# Interface substitutions in an antibody Fv against a DUF4162 domain protein

The target is a DUF4162 domain-containing protein from an unclassified Geomicrobium, and the sequence used may be a single domain of it.

Target sequence: MNNGQQVAYGSLQQIKAAYRSRTIRIKADFSLDYLLTLNGVIDVQEEAHETRVVVQTEAIVNAVFEALHNKGNVQLFAVEEPTLHDIFIDKAGSAHA

Starting Fv sequences: VH: EVQLVESGGGLVQPGGSLRLSCATSGYTFNNYGIHWMRQAPGKGLEWVAGIKIDKDFPSHNQRFMDRFTISVDKSTSTAYMQMNSLRAEDTAVYYCARKPPGIYYDDNHGLDVWGQGTLVTVSS VL: DIQMTQSPSSLSASVGDRVTITCRASQDIYSSLNWYQQKPGKAPKLLIYYASNLQSGVPSRFSGSGSGTDYTLTISSLQPEDFATYYCQQDLIWPYTFGQGTKVEIK

A model of the two together, with the target as the first chain:
Amino acid sequence: MNNGQQVAYGSLQQIKAAYRSRTIRIKADFSLDYLLTLNGVIDVQEEAHETRVVVQTEAIVNAVFEALHNKGNVQLFAVEEPTLHDIFIDKAGSAHA
Amino acid sequence: EVQLVESGGGLVQPGGSLRLSCATSGYTFNNYGIHWMRQAPGKGLEWVAGIKIDKDFPSHNQRFMDRFTISVDKSTSTAYMQMNSLRAEDTAVYYCARKPPGIYYDDNHGLDVWGQGTLVTVSS
Amino acid sequence: DIQMTQSPSSLSASVGDRVTITCRASQDIYSSLNWYQQKPGKAPKLLIYYASNLQSGVPSRFSGSGSGTDYTLTISSLQPEDFATYYCQQDLIWPYTFGQGTKVEIK
């Protein structure tokens, strides 16, 4: 659970959101917080060596890519999709409960 | 019932300042964006400023430079727009509207609820 | 900034007519396109969001379509209450931008 975030959604709504969202790993020599001006960018998380940009759906990934033009050097742009583990919940873990 | 009510408009001389208020009710204020639009007499709509409240991320239309600033008071569920160095061309009806969050519901929604507007007149 | 160009600027139509309004974006907006109706002295009212989704409470004679840079609002059978000005608006990225509006008048 992330600090201060609302976690109590219906299970169907949670599954839909997890399946549709994407995380983009970006390494660039300029600040990426302006990406919050894009509709569909949920979060911009700066880490030590890269920035993770969480977007609402795969359709927003292209908009993020276009928004990087003429801002500086981009060394990494990689899209992470939710895994089956993220969606189905590890059944071995559920069985242990 | 969801309501947005603008106030604070009026007559001001060029170079003056006004603060517009957008009082909201009927929904969870922090989960939505708030945006200000304006419409000059007989003209179309123009976006002025917006804020993603849960991210404390405000921004304004660069064409106005730094003359207009959006802010919020979460404790009163009210958004504000400070307007400085006003000019005759800023004469317009100013609307606030809310923007649903994408991650809590189906998709990107438009500006689904608008206030009735408040008139700002900058006399030359 | 993304420029939105509406066509036509105005049109005259009769009750029962099929009305089509187009909107072109200066770049791909990935279906991040909304349509609003505005009557004189009133705030705009959201009709269509994300190019084709009908806002709750809006009559089904309104529909939206399009992708990329080209979008269309259609009123399948114009009613007396539909005489208004219509705006398209992109909400892909700030600053949000609107088309110049299309005034639909009684013939």

The site centers on target residues L36 to D43, which run from a helix through a loop into a strand, and extends to N62 and A63 on another helix. Numbering is sequential along each chain and follows no antibody scheme. All structures and outcomes here are computational predictions, which measurements of real binding might not bear out. Each variant is built on and compared with the template, the best design up to that point.

## CDR contacts around the target L36–I42 segment

Variant 1 combines heavy-chain N108G with light-chain L92Y. In the template, the asparagine hydrogen-bonds to target N39, while the leucine rests against target L38 and pairs its backbone with that of N39. Predicted binding is weaker. No reliable complex emerges, so the loss of the amide cannot be separated from the added bulk of the tyrosine.

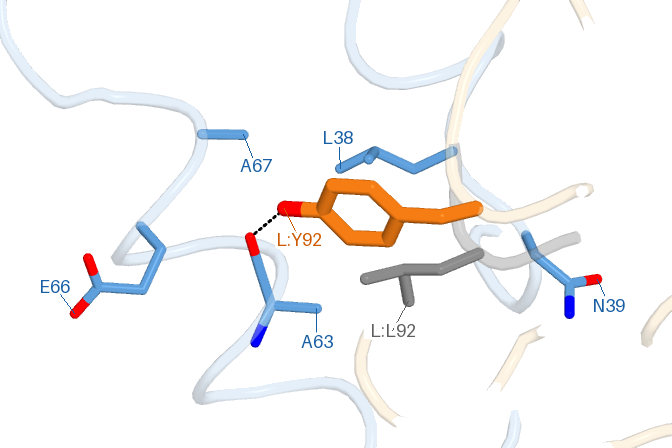
Light-chain L92Y near target L38 and N39, with the old side chain gray, the new one orange and target residues blue. Each close-up shows one of several predicted models, with close polar atoms joined by dashes; a bond that most other predictions lack is treated as absent in the text.

Variant 2 carries heavy-chain D107R and N108S, replacing an aspartate that grazes target Q56 and the asparagine bonded to target N39. The calculation is about indifferent, and the template stays. Serine keeps a hydrogen bond to N39, and the Fv shifts so that heavy-chain Y104 meets target D90 and heavy-chain Y105 meets target Y19 and K91. A hydroxyl can apparently stand in for the amide in this setting.

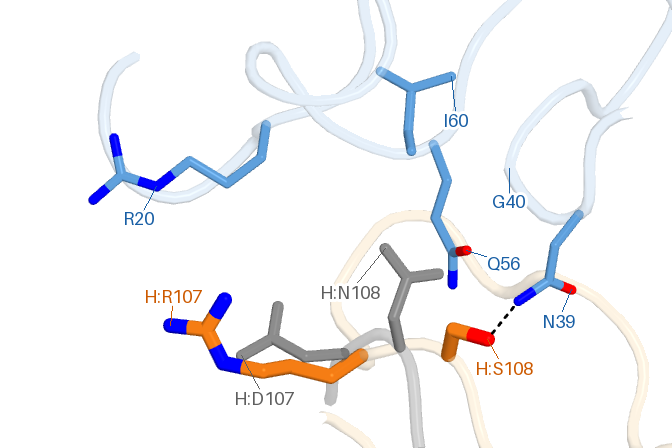
Heavy-chain D107R and N108S with target R20, N39 and Q56.

In variant 3, heavy-chain N108D alters the same partner of target N39, and light-chain Y30F removes the hydroxyl from a ring lying on target N62 and A63. The pair is disfavored by the calculation. With no dependable placement of the Fv, contacts cannot show which substitution is responsible.

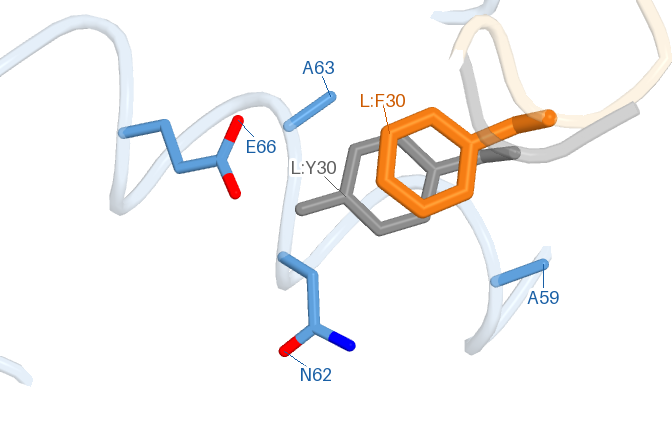
Light-chain Y30F with target N62, A63 and E66.

Variant 4 replaces two aromatic residues through heavy-chain F57M and light-chain Y30S. The phenylalanine covers target L36 and T37, and the tyrosine covers target N62 and A63. The result is weaker predicted binding. The geometry is uncertain, but losing a broad ring surface at either patch is a plausible cause.

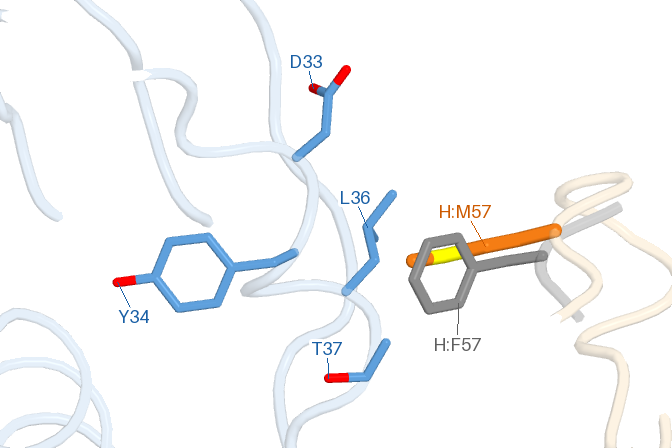
Heavy-chain F57M with target D33, L36 and T37.

Heavy-chain D107S, variant 5, removes a negative charge that only brushes target Q56. Predicted binding is essentially unchanged, and the substitution is not kept. Serine is equally peripheral, although the backbone of heavy-chain D106 gains a hydrogen bond to Q56. Together with variant 2, this suggests that the side chain at heavy-chain 107 matters little.

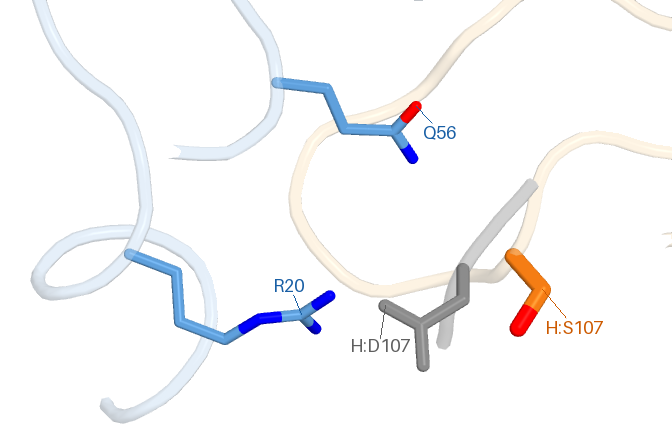
Heavy-chain D107S with target R20 and Q56.

Variant 6 joins heavy-chain F57I, at the contact with target L36 and T37, to heavy-chain I103L, at the contact with target I42. The calculation disfavors it and yields no trustworthy arrangement. Both positions remain hydrophobic, so shape may matter at one or both.

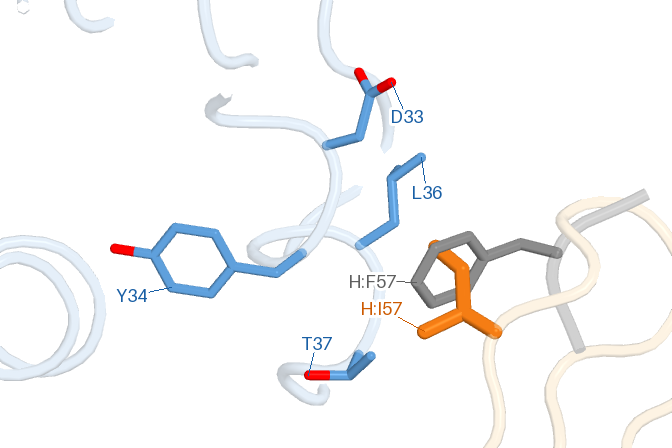
Heavy-chain F57I with target D33, L36 and T37.

## The light-chain loops and the adjoining CDR-H3

Variant 7 is light-chain W94N in CDR-L3. The tryptophan lies against target T37, and the two residues share a main-chain hydrogen bond. Predicted binding is far weaker, with no well-defined complex. Asparagine has the same backbone groups, so the large indole probably supplies packing that holds this pairing in place.

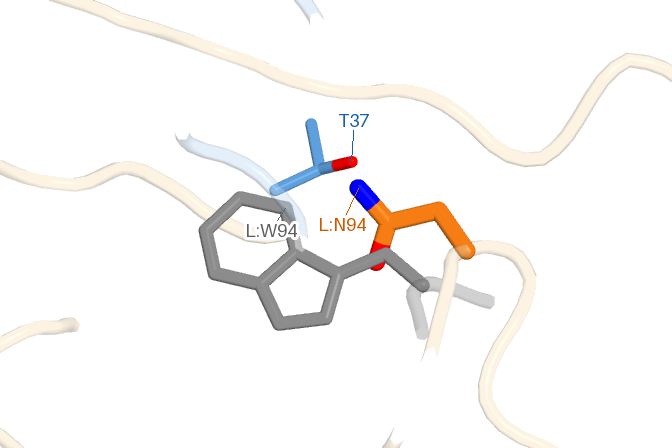
Light-chain W94N with target T37.

In variant 8, light-chain Y30R replaces the CDR-L1 tyrosine on target N62 and A63. It is favored by the calculation and becomes the template. Arginine keeps both contacts and adds a salt bridge to target E66, so a long side chain that offers both packing and positive charge likely suits this helix. Elsewhere, heavy-chain K55 settles against target D43 and heavy-chain Y105 against target K16 and R20, while light-chain D91 loses its backbone hydrogen bond to target N39.

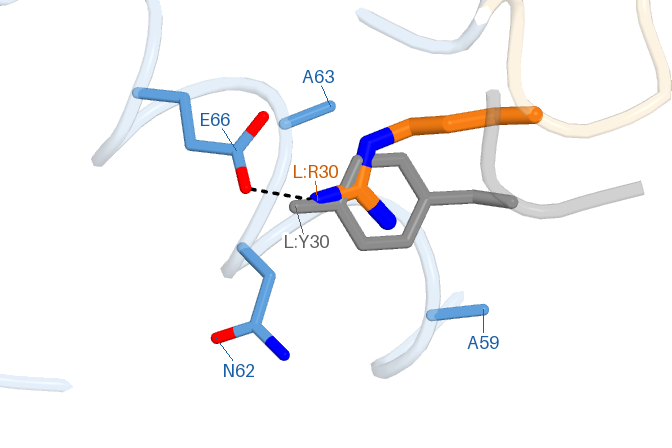
Light-chain Y30R with target N62, A63 and E66.

Variant 9, heavy-chain G102R, replaces a CDR-H3 glycine that makes a backbone hydrogen bond to target Q56. Predicted binding weakens. The Fv cannot be placed with confidence, perhaps because arginine is too long for the space or its charge finds no partner.

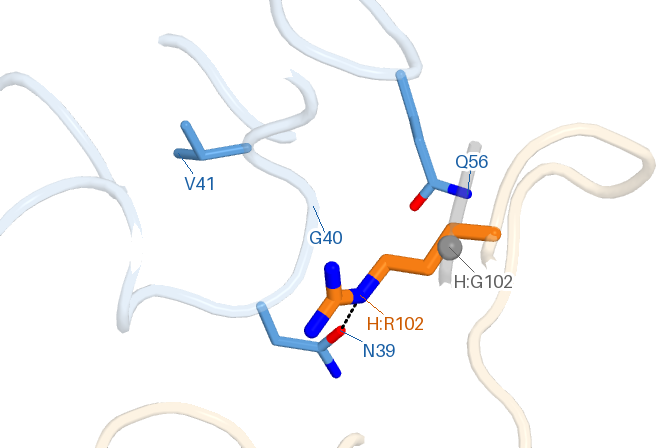
Heavy-chain G102R with target N39, G40, V41 and Q56.

Light-chain W94S, variant 10, puts serine in place of the tryptophan on target T37. It is strongly disfavored by the calculation, and the complex is again unresolved. The similar results for serine and asparagine support the inference that a small polar group cannot replace this ring.

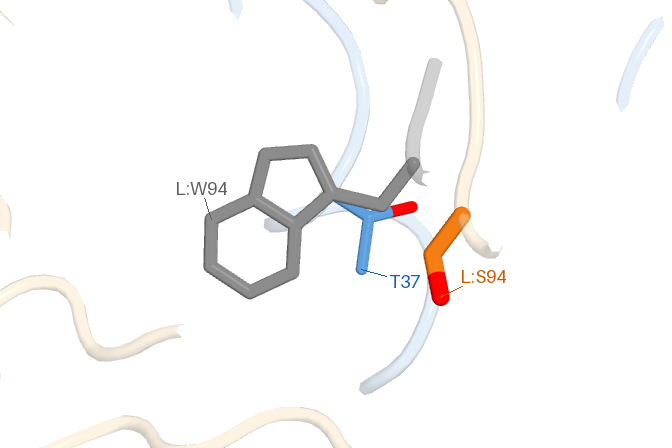
Light-chain W94S with target T37.

## CDR-H3 and CDR-L1 along target Q56–A63

Variant 11 introduces heavy-chain I103F, where the isoleucine now only skims target A17, I42 and Q56. Predicted binding stays about level, so isoleucine is retained. Phenylalanine also makes only glancing contact, with I42 and Q56. Heavy-chain Y104 gains packing against target A18 and I42, as does heavy-chain K52 against target L36. However, heavy-chain Y105 leaves target K16 and R20, and light-chain R30 leaves target N62, so gains and losses may cancel.

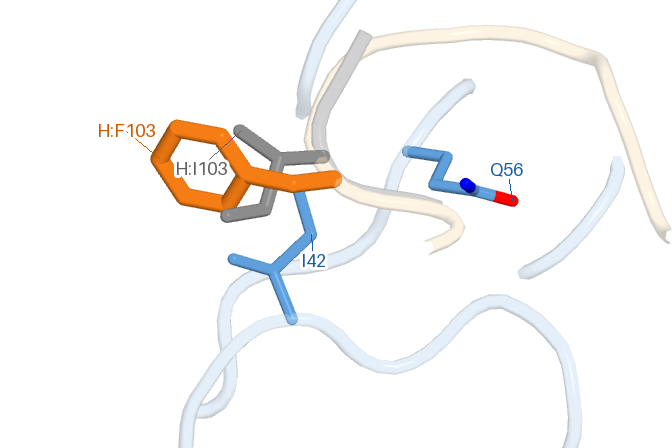
Heavy-chain I103F with target I42 and Q56.

Variant 12 is heavy-chain N108H, at an asparagine that hydrogen-bonds to target Q56 in the current template. Predicted binding is stronger, and the histidine is carried forward. It makes only marginal contact with Q56, and light-chain R30 loses its packing against target N62, so the contacts do not explain the gain.

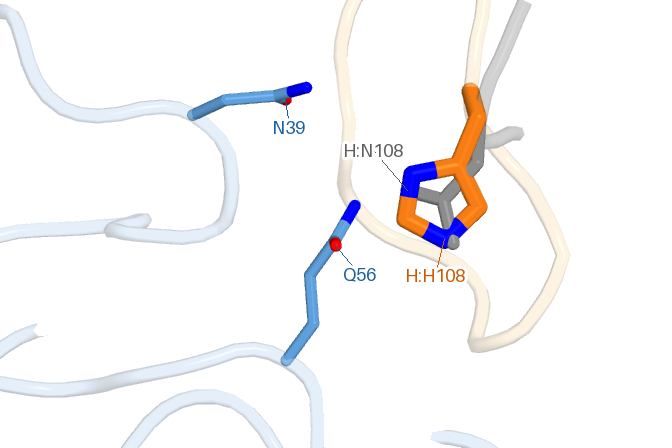
Heavy-chain N108H with target N39 and Q56.

In variant 13, heavy-chain P101V changes a proline with no persistent target contact. The calculation disfavors the substitution. Valine has no stable partner either, but the surroundings rearrange. Heavy-chain Y105 loses target K16, and light-chain S32 loses a hydrogen bond to target N39. New contacts link heavy-chain K52 to the target L38 backbone, heavy-chain I103 to target A17, and light-chain R30 to target N62. Proline may act indirectly, by restricting the shape of CDR-H3.

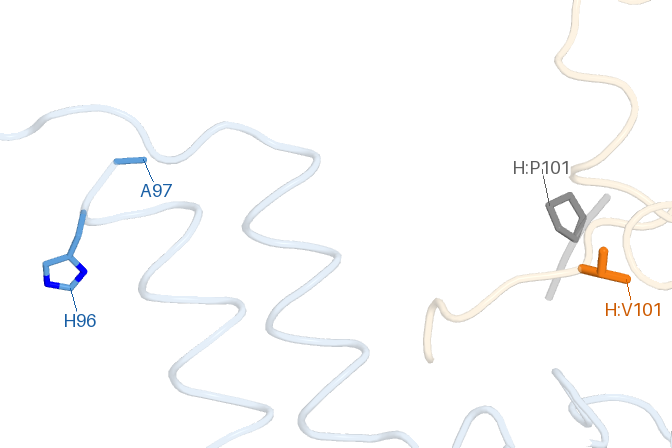
Heavy-chain P101V with target H96 and A97.

Light-chain R30N, variant 14, replaces an arginine that now hydrogen-bonds to the backbone of target A59 and rests on target A63. Much weaker binding is predicted. Asparagine scarcely reaches target A59 and I60. Heavy-chain Y104 and Y105 also lose their packing against target Q13, K16 and R20, although heavy-chain I103 regains target I42 and light-chain D91 regains hydrogen bonds to target N39. The reach of arginine may help orient the whole Fv.

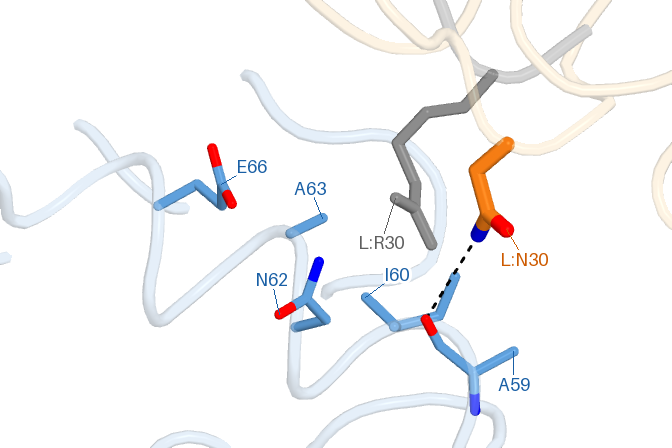
Light-chain R30N with target A59, I60, A63 and E66.

Variant 15 combines heavy-chain G102N and H108Y. The glycine has a backbone hydrogen bond to target Q56, which the histidine touches lightly. This pair is favored by the calculation and enters the template. Heavy-chain N102 hydrogen-bonds to target N39 and Q56 and lies against the latter, while heavy-chain Y108 covers N39. Heavy-chain Y105 adds a backbone hydrogen bond to Q56 and contact with target T57, though heavy-chain K55 loses packing against target D43. A compact amide may fit between these polar residues where the arginine of variant 9 does not, but neither substitution can be credited alone.

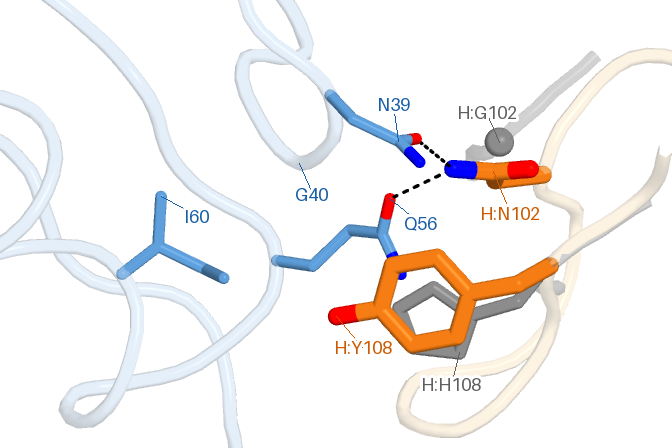
Heavy-chain G102N and H108Y with target N39, G40 and Q56.

## CDR-H2 at target L36

Variant 16 is heavy-chain K52R. The lysine lies against target L36 and hydrogen-bonds to its backbone. Predicted binding is stronger, and the variant becomes the template. Arginine preserves those contacts and also bonds to the backbone of target V41 and I42, probably because its broad guanidinium group can span more carbonyls than a lysine amine. Heavy-chain K55 recovers its packing against target D43, while light-chain I93 loses that against target T37.

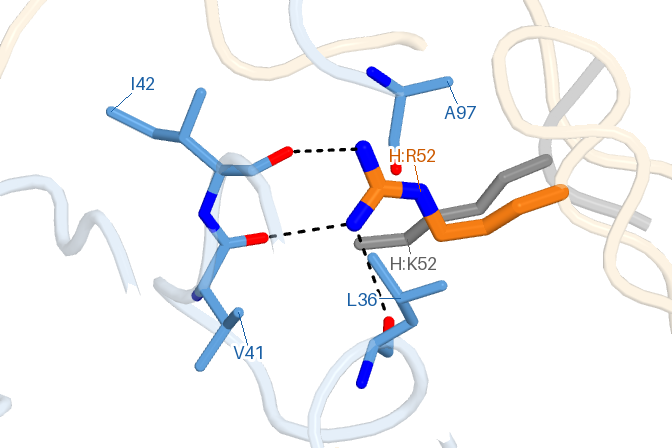
Heavy-chain K52R with target L36, V41 and I42.

## The whole interface

Variant 16 is the best design overall, with far stronger predicted binding than the starting Fv and a confidently modelled interface. It differs from the start by heavy-chain K52R, G102N and N108Y and light-chain Y30R.

Final Fv sequences: VH: EVQLVESGGGLVQPGGSLRLSCATSGYTFNNYGIHWMRQAPGKGLEWVAGIRIDKDFPSHNQRFMDRFTISVDKSTSTAYMQMNSLRAEDTAVYYCARKPPNIYYDDYHGLDVWGQGTLVTVSS VL: DIQMTQSPSSLSASVGDRVTITCRASQDIRSSLNWYQQKPGKAPKLLIYYASNLQSGVPSRFSGSGSGTDYTLTISSLQPEDFATYYCQQDLIWPYTFGQGTKVEIK

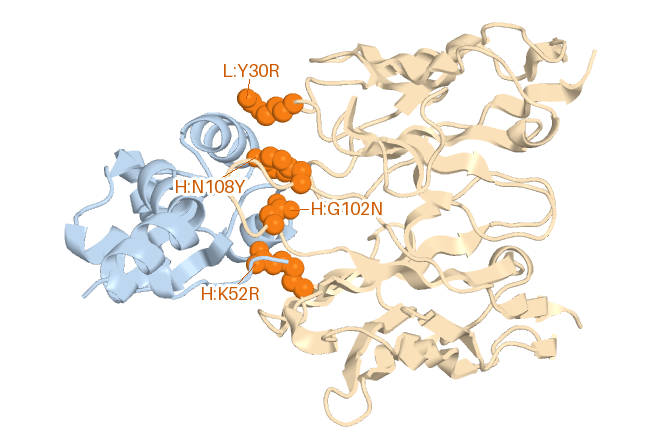
The whole final complex, with the target pale blue, the binder pale orange and side chains that differ from the start as orange spheres.

The predictions favor a binder that hydrogen-bonds to the exposed backbone between target L36 and I42 and surrounds those bonds with packing. Arginine at heavy-chain 52 supplies donors, flanked by heavy-chain F57 on target D33, L36 and T37 and by heavy-chain K55 in a salt bridge with target D43. Light-chain L92 and I93 cover target L38, and tryptophan is strongly preferred over small polar residues at light-chain 94, against target T37.

Around target N39 and Q56, the favored combination is an amide at heavy-chain 102 with an aromatic ring at heavy-chain 108. Heavy-chain Y104 and Y105 extend the interface to the target helix bearing Q13, K16 and R20. At light-chain 30, the calculation prefers the long, positive arginine against target A63, although its salt bridge to target E66 does not persist in the final model.

Heavy-chain 107 appears tolerant, and heavy-chain 103 accepts phenylalanine without benefit. The predictions argue against asparagine or serine at light-chain 94, asparagine at light-chain 30, arginine at heavy-chain 102 and valine in place of heavy-chain P101. Replacements of heavy-chain F57 and light-chain L92 are also disfavored, but each is tested only alongside another substitution, so that evidence is less certain.